# Mutations in a minibinder against a Niastella cytochrome c domain-containing protein

Target, a cytochrome c domain-containing protein from Niastella (possibly one domain of it): MVKKALIMAFLMANSCWLVFAQNNSLAQSMKRGQEVFNATCIVCHKENGQGQPGVYPPLANSDFLLKDSKRAIGIVLNGLNGEITVNGKIYNLDMPAQKQLTDQQVTDVLNFVRNSWGNKSKPVNVKQVIAARK

Starting minibinder, 90 residues: SLAAAIQMPKMMMAASIILMILFMAYIMKLERRLREGGLGEKEEREIREDIKELKMVLKMQKKMYKMQKKYLKKMEKELKKEQKKEKLHQ

A model of the two together, with the target as the first chain:
């Protein structure tokens, strides 16, 4: 009885801590990412990630943005050319590469946009960006 | 806010310390029971197995506490950086 209660308390407390630490670490990344977004991305994708109909695809509730984190990393690093479909609509305006951003800035801005405006996704790790830049 | 975000880890670290104390106290109680004697072989074996399991879990909790402590130091460092940025913009 006491042994089982102590082990259950251990499991519950550490599960709570792990969830809290992950969420808070993501929140800090998103805060830094918002600064990057406001300095770099907001001109095209707009303040609420809504983009511009027929011109700049939305980031808000974007199936394209959320489906593939590796693709999203690659687009920020190397740009995007050609036709894409976002939420069933076609966009064909090139997106310039953002090679001036540090690996951490790319990580943070992606965590911001992929978890803002109705989006929810797993955090991007800076190691993923480092790997993609090589 | 970041200041509010630091209070929760402090509470969780306090809870971690309390949990470690409870584990240690119960392990000591079981070890005392073994020293007093008067147990059957089955009961003695079960208590020894419980002590082994509890010590293993206690060791894991100590590692978690160290991770919690490192995490809190990192957050306090980030808070000081943010506070300095706010003063420069005022």
């Amino acid at each position: 009885m006491v042994k089982k209660a102590l082990i259950m308390a251990f499991l519950m407390a550490n599960s709570c801590w792990l969830v809290f630490a992950q969420n808070n670490s993501l929140a800090q990344s998103m805060k830094r990412g918002q600064e990057v977004f406001n300095a770099t991305c907001i001109v095209c994708h707009k303040e609420n990630g809504q983009g511009q109909p027929g011109v700049y695809p939305p980031l808000a509730n974007s199936d394209f943005l959320l489906k593939d984190s590796k693709r999203a990393i690659g687009i920020v690093l190397n740009g995007l050319n050609g036709e894409i479909t976002v939420n069933g609509k076609i966009y064909n305006l090139d997106m310039p590469a953002q090679k001036q951003l540090t690996d951490q800035q790319v990580t943070d801005v992606l965590n911001f946009v992929r978890n803002s405006w109705g989006n929810k996704s797993k955090p991007v790790n800076v190691k993923q960006v480092i790997a993609a830049r090589k | 806010s970041l200041a509010a975000a630091i209070q929760m880890p402090k509470m969780m670290m306090a809870a971690s310390i309390i949990l470690m104390i409870l584990f240690m106290a119960y392990i000591m109680k079981l070890e005392r029971r073994l020293r007093e004697g008067g147990l059957g072989e089955k009961e003695e074996r079960e208590i020894r197995e419980d002590i082994k399991e509890l010590k293993m879990v206690l060791k894991m909790q100590k590692k978690m506490y160290k991770m919690q402590k490192k995490y809190l130091k990192k957050m306090e460092k980030e808070l000081k950086k943010e506070q300095k940025k706010e003063k420069l913009h005022q």

The site was a helical stretch of the target from Val2 to Glu35, mostly hydrophobic through Leu6, Phe10, Trp17 and Phe20 and polar from Asn24 onward. Two binder helices lay along it. Helix 1 made nonpolar contacts, while helix 2 also formed hydrogen bonds to target Asn14 and Asn24 and salt bridges to target Lys3 and Lys31.

All structures and outcomes here were predicted computationally, and none was tested by experiment. Each mutant was built on and compared with the baseline, the best design up to that point.

1. L2A, M60Y and Y71M together were computed to be neutral. In helix 2, Tyr60 met target Phe10 as methionine had. Met71 gave up the tyrosine's hydrogen bond to target Asn24 but still touched that residue, along with Trp17, Phe20 and Ala21. Binder Gln61 lost its hydrogen bond to target Asn14, and binder position 2 had no lasting contact either way. New nonpolar contacts may have offset the polar losses. The starting design remained the baseline.

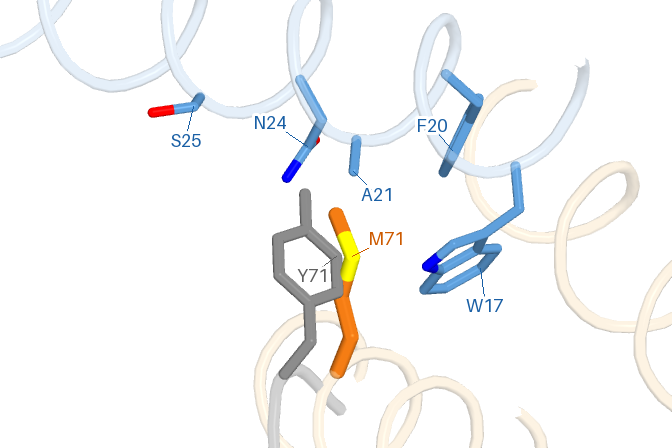
Y71M near target Trp17, Phe20, Ala21, Asn24 and Ser25, with the old side chain gray, the new one orange and target residues blue. Dashes in these pictures mark polar contacts in a single prediction; the description keeps to bonds found in a majority of the models.

2. The pair M12F and I21K was computed to be favorable. In helix 1, Phe12 kept the methionine's contacts with target Trp17 and Phe20 and added Cys16, while binder position 21 stayed off the interface. Binder Leu22 also reached target Leu6. A phenyl ring plausibly suited the aromatic patch, but neither mutation was tested alone. Both were carried forward.

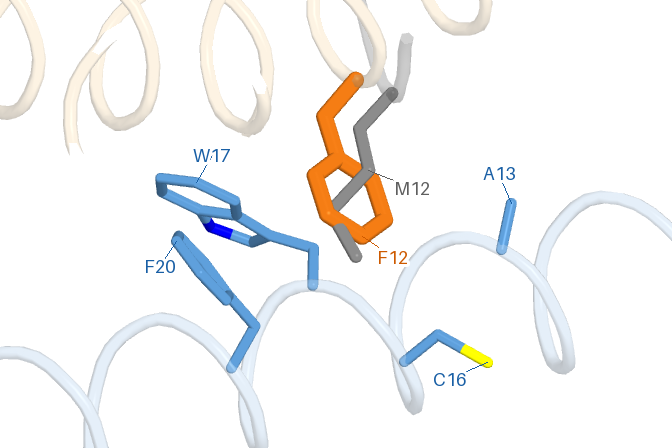
M12F with target Ala13, Cys16, Trp17 and Phe20.

3. F23M, L54V and V57I were expected to make little difference. Met23 in helix 1 covered target Leu6 and Phe10 as phenylalanine had. In helix 2, the shorter Val54 only grazed target Lys3 and Leu6, and position 57 shifted from target Phe10 to Ile7. This region appeared to tolerate exchanges among hydrophobic side chains. None was kept.

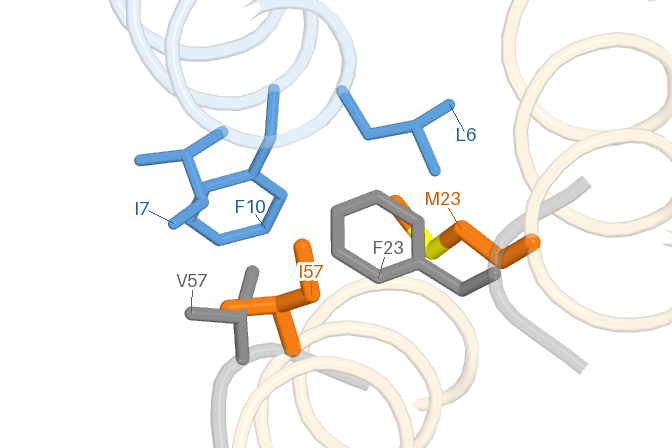
F23M and V57I beside target Leu6, Ile7 and Phe10.

4. Combining P9Q, K42R and M75Y was computed to be favorable, and this mutant became the baseline. Binder Pro9 had rested against target Trp17 and Phe20, whereas Gln9 hydrogen-bonded to Trp17. Removing a proline may also have steadied helix 1. Tyr75 hydrogen-bonded to target Asn24, which methionine had only brushed, while binder Tyr71 lost its own bond to that residue. Position 42 stayed clear of the target. The gain could not be assigned to any one mutation.

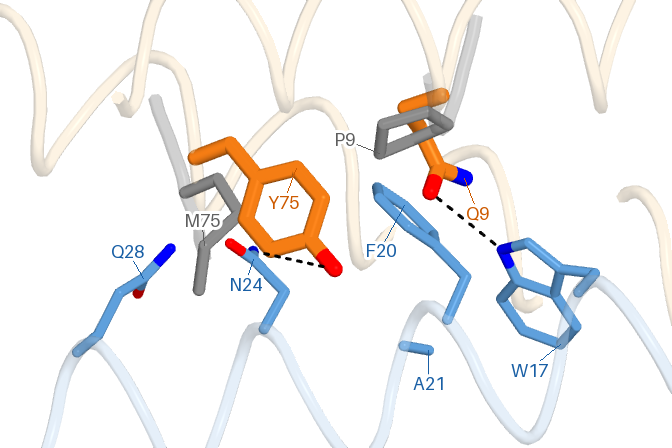
P9Q and M75Y with target Trp17, Phe20, Ala21, Asn24 and Gln28.

5. K29R was computed to be neutral and was not kept. Neither lysine nor arginine at this helix 1 position held a contact with the target, and the exchange preserved the positive charge.

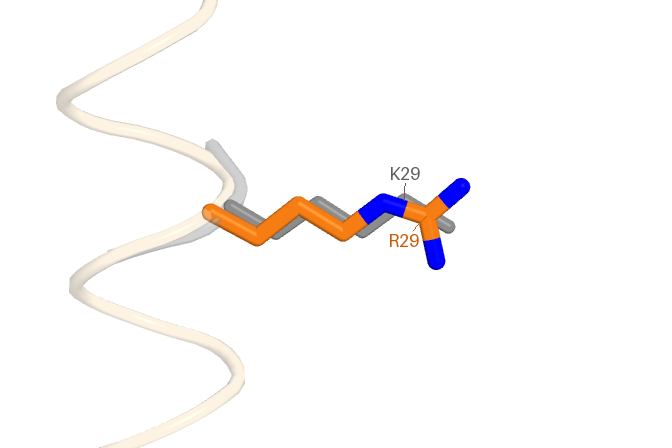
K29R, with no target residue close enough to draw.

6. On its own, Y26E was expected neither to help nor to hurt. Tyr26 in helix 1 had touched target Val2, Lys3 and Leu6. Glutamate retained Val2 and Leu6, presumably through its methylene groups, and formed no salt bridge to Lys3. The ring therefore seemed dispensable. The baseline was unchanged.

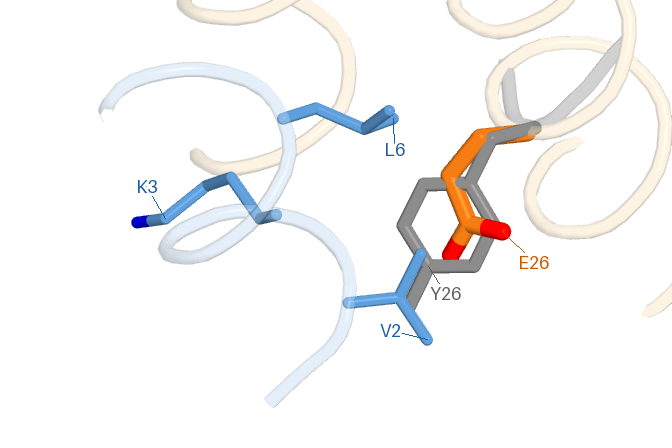
Y26E beside target Val2, Lys3 and Leu6.

7. The mutant carrying L19H and M64I was computed to be about level with the baseline. In helix 1, the more polar His19 kept target Ala9 but lost Phe10. In helix 2, Ile64 still met target Asn14 and Trp17 and exchanged Leu18 for Phe10. One helix may have made up the coverage that the other lost. Neither mutation was carried forward.

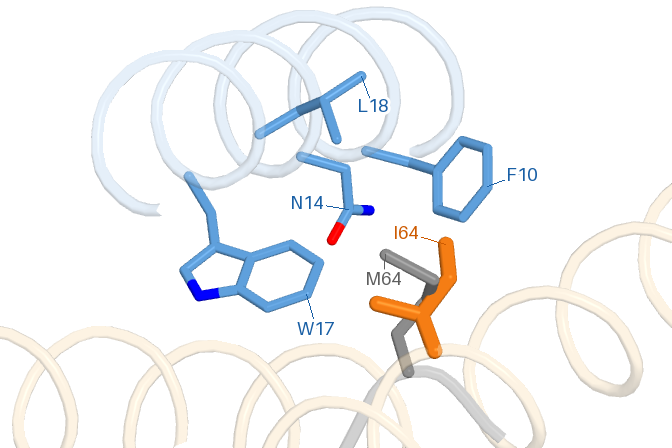
M64I among target Phe10, Asn14, Trp17 and Leu18.

8. Q83M was expected to have little effect. This position near the end of helix 2 had no stable target contact as glutamine or methionine, so the added hydrophobic surface apparently found no partner. The baseline kept Gln83.

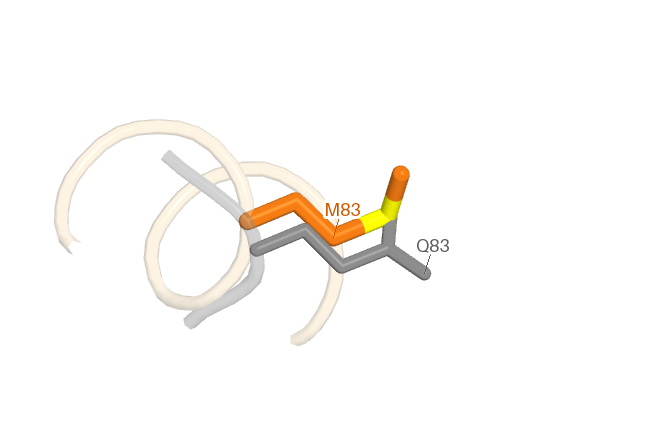
Q83M, with no target residue near enough to be shown.

9. The reversion Y75M was computed to be favorable and was retained. Met75 gave up the hydrogen bond to target Asn24 and only skimmed the surface. Binder Tyr71, however, regained its bond to Asn24 and made one to the backbone of target Ala21, and binder Ala5 settled against target Phe20. The bulky Tyr75 had probably competed with Tyr71, one helical turn away. Mutant 4 may thus have improved despite M75Y.

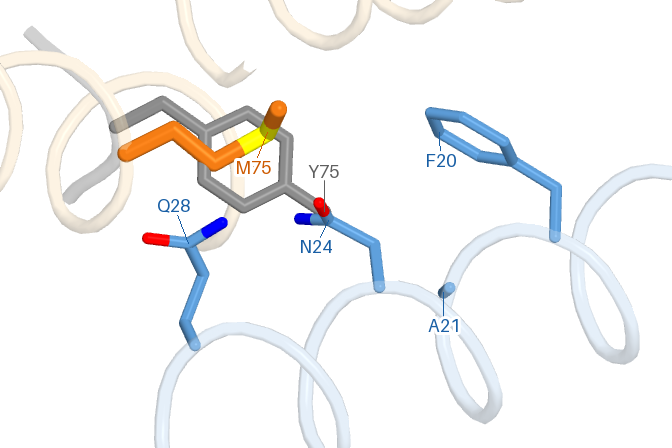
Y75M with target Phe20, Ala21, Asn24 and Gln28.

10. L19A, F23Y and Y71R were computed to be strongly unfavorable. Ala19 no longer reached target Ala9 or Phe10, while Tyr23 preserved the contacts with target Leu6 and Phe10. Arg71 touched target Trp17 and Ser25 but lost the tyrosine's hydrogen bonds to Ala21, Asn24 and Ser25. Losses on both helices probably contributed, although a cost from the new hydroxyl at binder position 23 could not be excluded. The set was discarded.

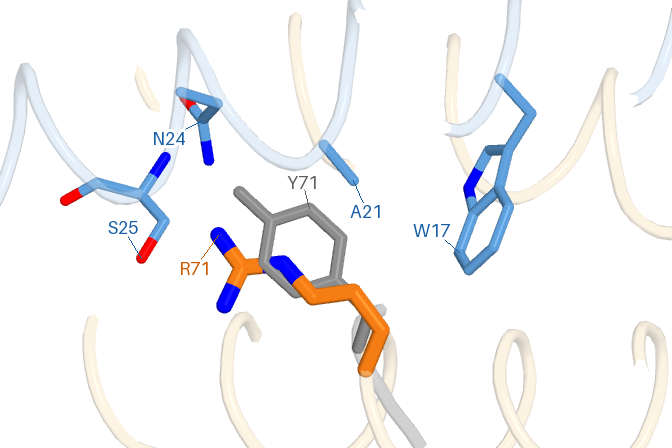
Y71R near target Trp17, Ala21, Asn24 and Ser25.

11. Together, A5F, Q9I and V57M were expected to hurt considerably, and none was kept. Phe5 extended from target Phe20 to Asn24, and Met57 from target Phe10 to Ile7. Ile9 lay against target Trp17 and Phe20 but could not make the glutamine's hydrogen bond. Binder Leu2, Glu53 and Leu54 lost touch with target Gln28, Ile7 and Lys3, respectively. The missing bond, or larger side chains displacing the helices, could have been responsible.

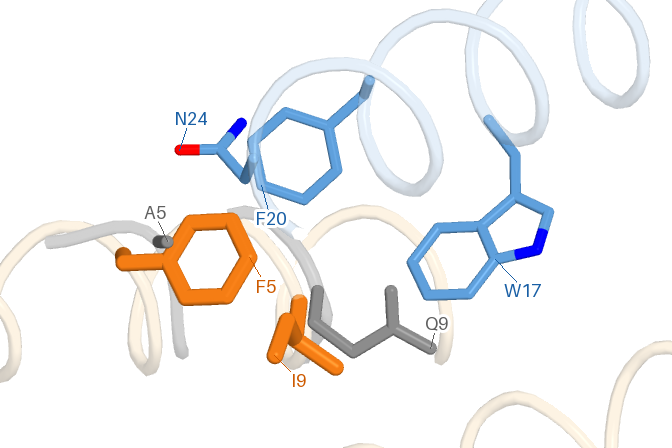
A5F and Q9I beside target Trp17, Phe20 and Asn24.

12. F12M, Y26E and E82N were computed to be favorable as a group, and all entered the baseline. Met12 held target Cys16, Trp17 and Phe20 just as phenylalanine had, so those contacts did not require a ring. Glu26 again kept target Val2 and Leu6 without Lys3, and Asn82 lost the glutamate's salt bridge to target Lys31. Although binder Gln9 gained target Phe20, the contacts did not readily explain the improvement.

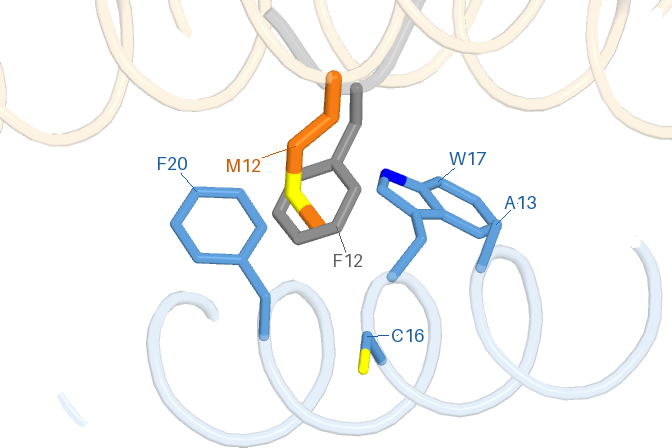
F12M with target Ala13, Cys16, Trp17 and Phe20.

13. Q9Y with E26M was computed to be highly unfavorable. Tyr9 still hydrogen-bonded to target Trp17 and touched Phe20, and Met26 met target Val2 and Leu6 as glutamate had. Elsewhere, binder Ala5 lost target Phe20, and binder Tyr71 lost its contact with target Trp17 and a hydrogen bond to Ser25. The large ring at binder position 9 may have crowded this patch, though its effect was not isolated. The baseline stood.

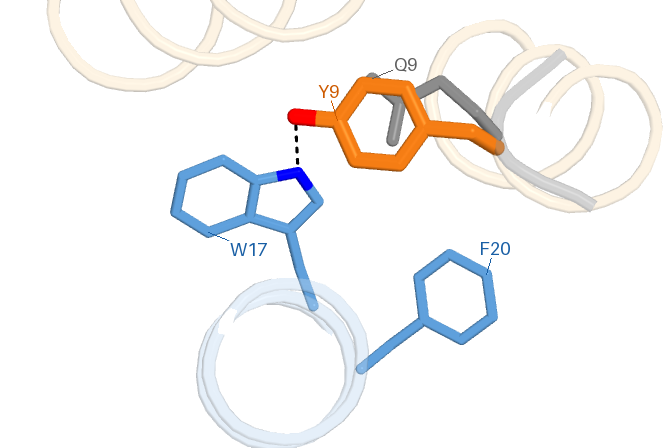
Q9Y against target Trp17 and Phe20.

14. The combination of L19P, E53K and E78N was expected to hurt severely. Pro19 kept target Phe10 but lost Ala9, and a proline in mid-helix probably distorted helix 1. Lys53 lost the glutamate's contact with target Ile7 and its salt bridge to Lys3, whose charge it now shared. Asn78 lost a salt bridge to target Arg32. Each was a plausible cause, and none was carried forward.

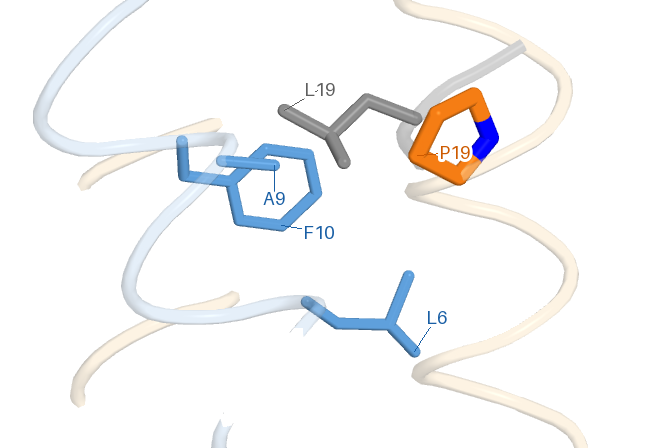
L19P near target Leu6, Ala9 and Phe10.

15. Y71L alone was computed to be unfavorable. Leucine preserved the nonpolar contacts with target Trp17 and Ala21 but made none of the tyrosine's hydrogen bonds and no longer reached Asn24 or Ser25. Either its shorter reach or the missing hydroxyl could have explained the cost. Tyr71 stayed in the baseline.

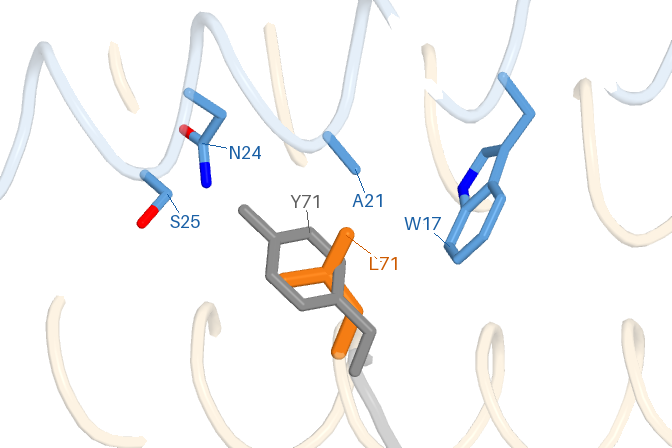
Y71L with target Trp17, Ala21, Asn24 and Ser25.

16. M8T, A25M and Y71F were computed to be neutral overall and were not adopted. In helix 1, Thr8 touched target Phe20 as methionine had, and position 25 stayed off the interface. Phe71 lacked the tyrosine's hydrogen bonds but lay against target Trp17, Ala21 and Asn24. Unless the other mutations compensated, reach mattered more here than the hydroxyl: Met71 and Phe71 met Asn24 in neutral mutants, whereas Leu71 and Arg71 missed it in unfavorable ones.

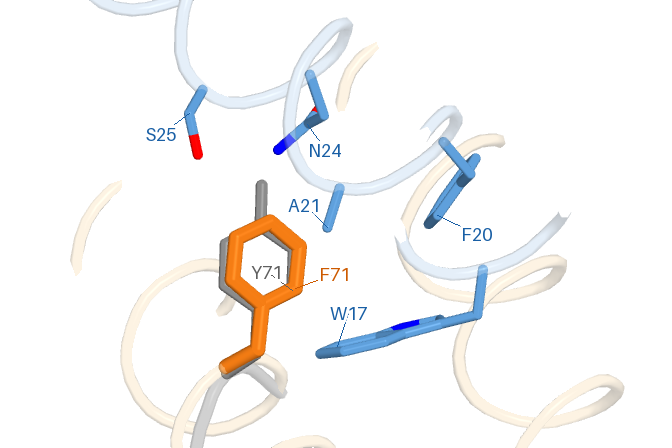
Y71F with target Trp17, Phe20, Ala21, Asn24 and Ser25.

The best design overall was mutant 12, which was computed to be far more favorable than the start. It carried P9Q, I21K, Y26E, K42R and E82N, with positions 12 and 75 back at methionine.

Final sequence: SLAAAIQMQKMMMAASIILMKLFMAEIMKLERRLREGGLGEREEREIREDIKELKMVLKMQKKMYKMQKKYLKKMEKELKKNQKKEKLHQ

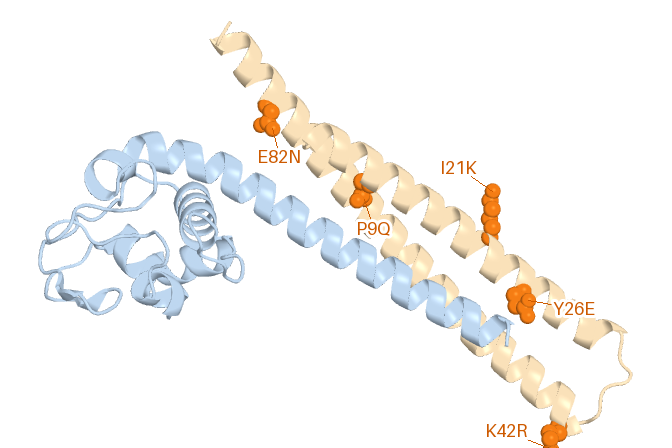
The whole final complex, with the target pale blue, the binder pale orange and side chains that differ from the start as orange spheres.

The predictions favored a hydrophobic binder face along the target helix. Binder Ala5, Met8, Met12, Met64 and Met67 surrounded target Trp17 and Phe20, with phenylalanine also fitting at position 12. Binder Leu19, Leu22, Phe23, Val57 and Met60 covered target Leu6 and Phe10, where conservative hydrophobic exchanges were tolerated. Complementary charges flanked this core, pairing binder Asp50 and Glu53 with target Lys3, binder Glu78 with target Arg32, and binder Lys85 with target Glu35.

At binder position 9 the predictions favored glutamine, a slim hydrogen-bonding partner for target Trp17. At position 71 they favored a large side chain such as tyrosine, able to span target Trp17, Ala21 and Asn24. Single mutations argued against leucine at binder position 71 and tyrosine at 75. Combined mutations argued, less certainly, against extra bulk at binder positions 5 and 9, alanine or proline at 19, arginine at 71, and loss of the acidic side chains at 53 and 78.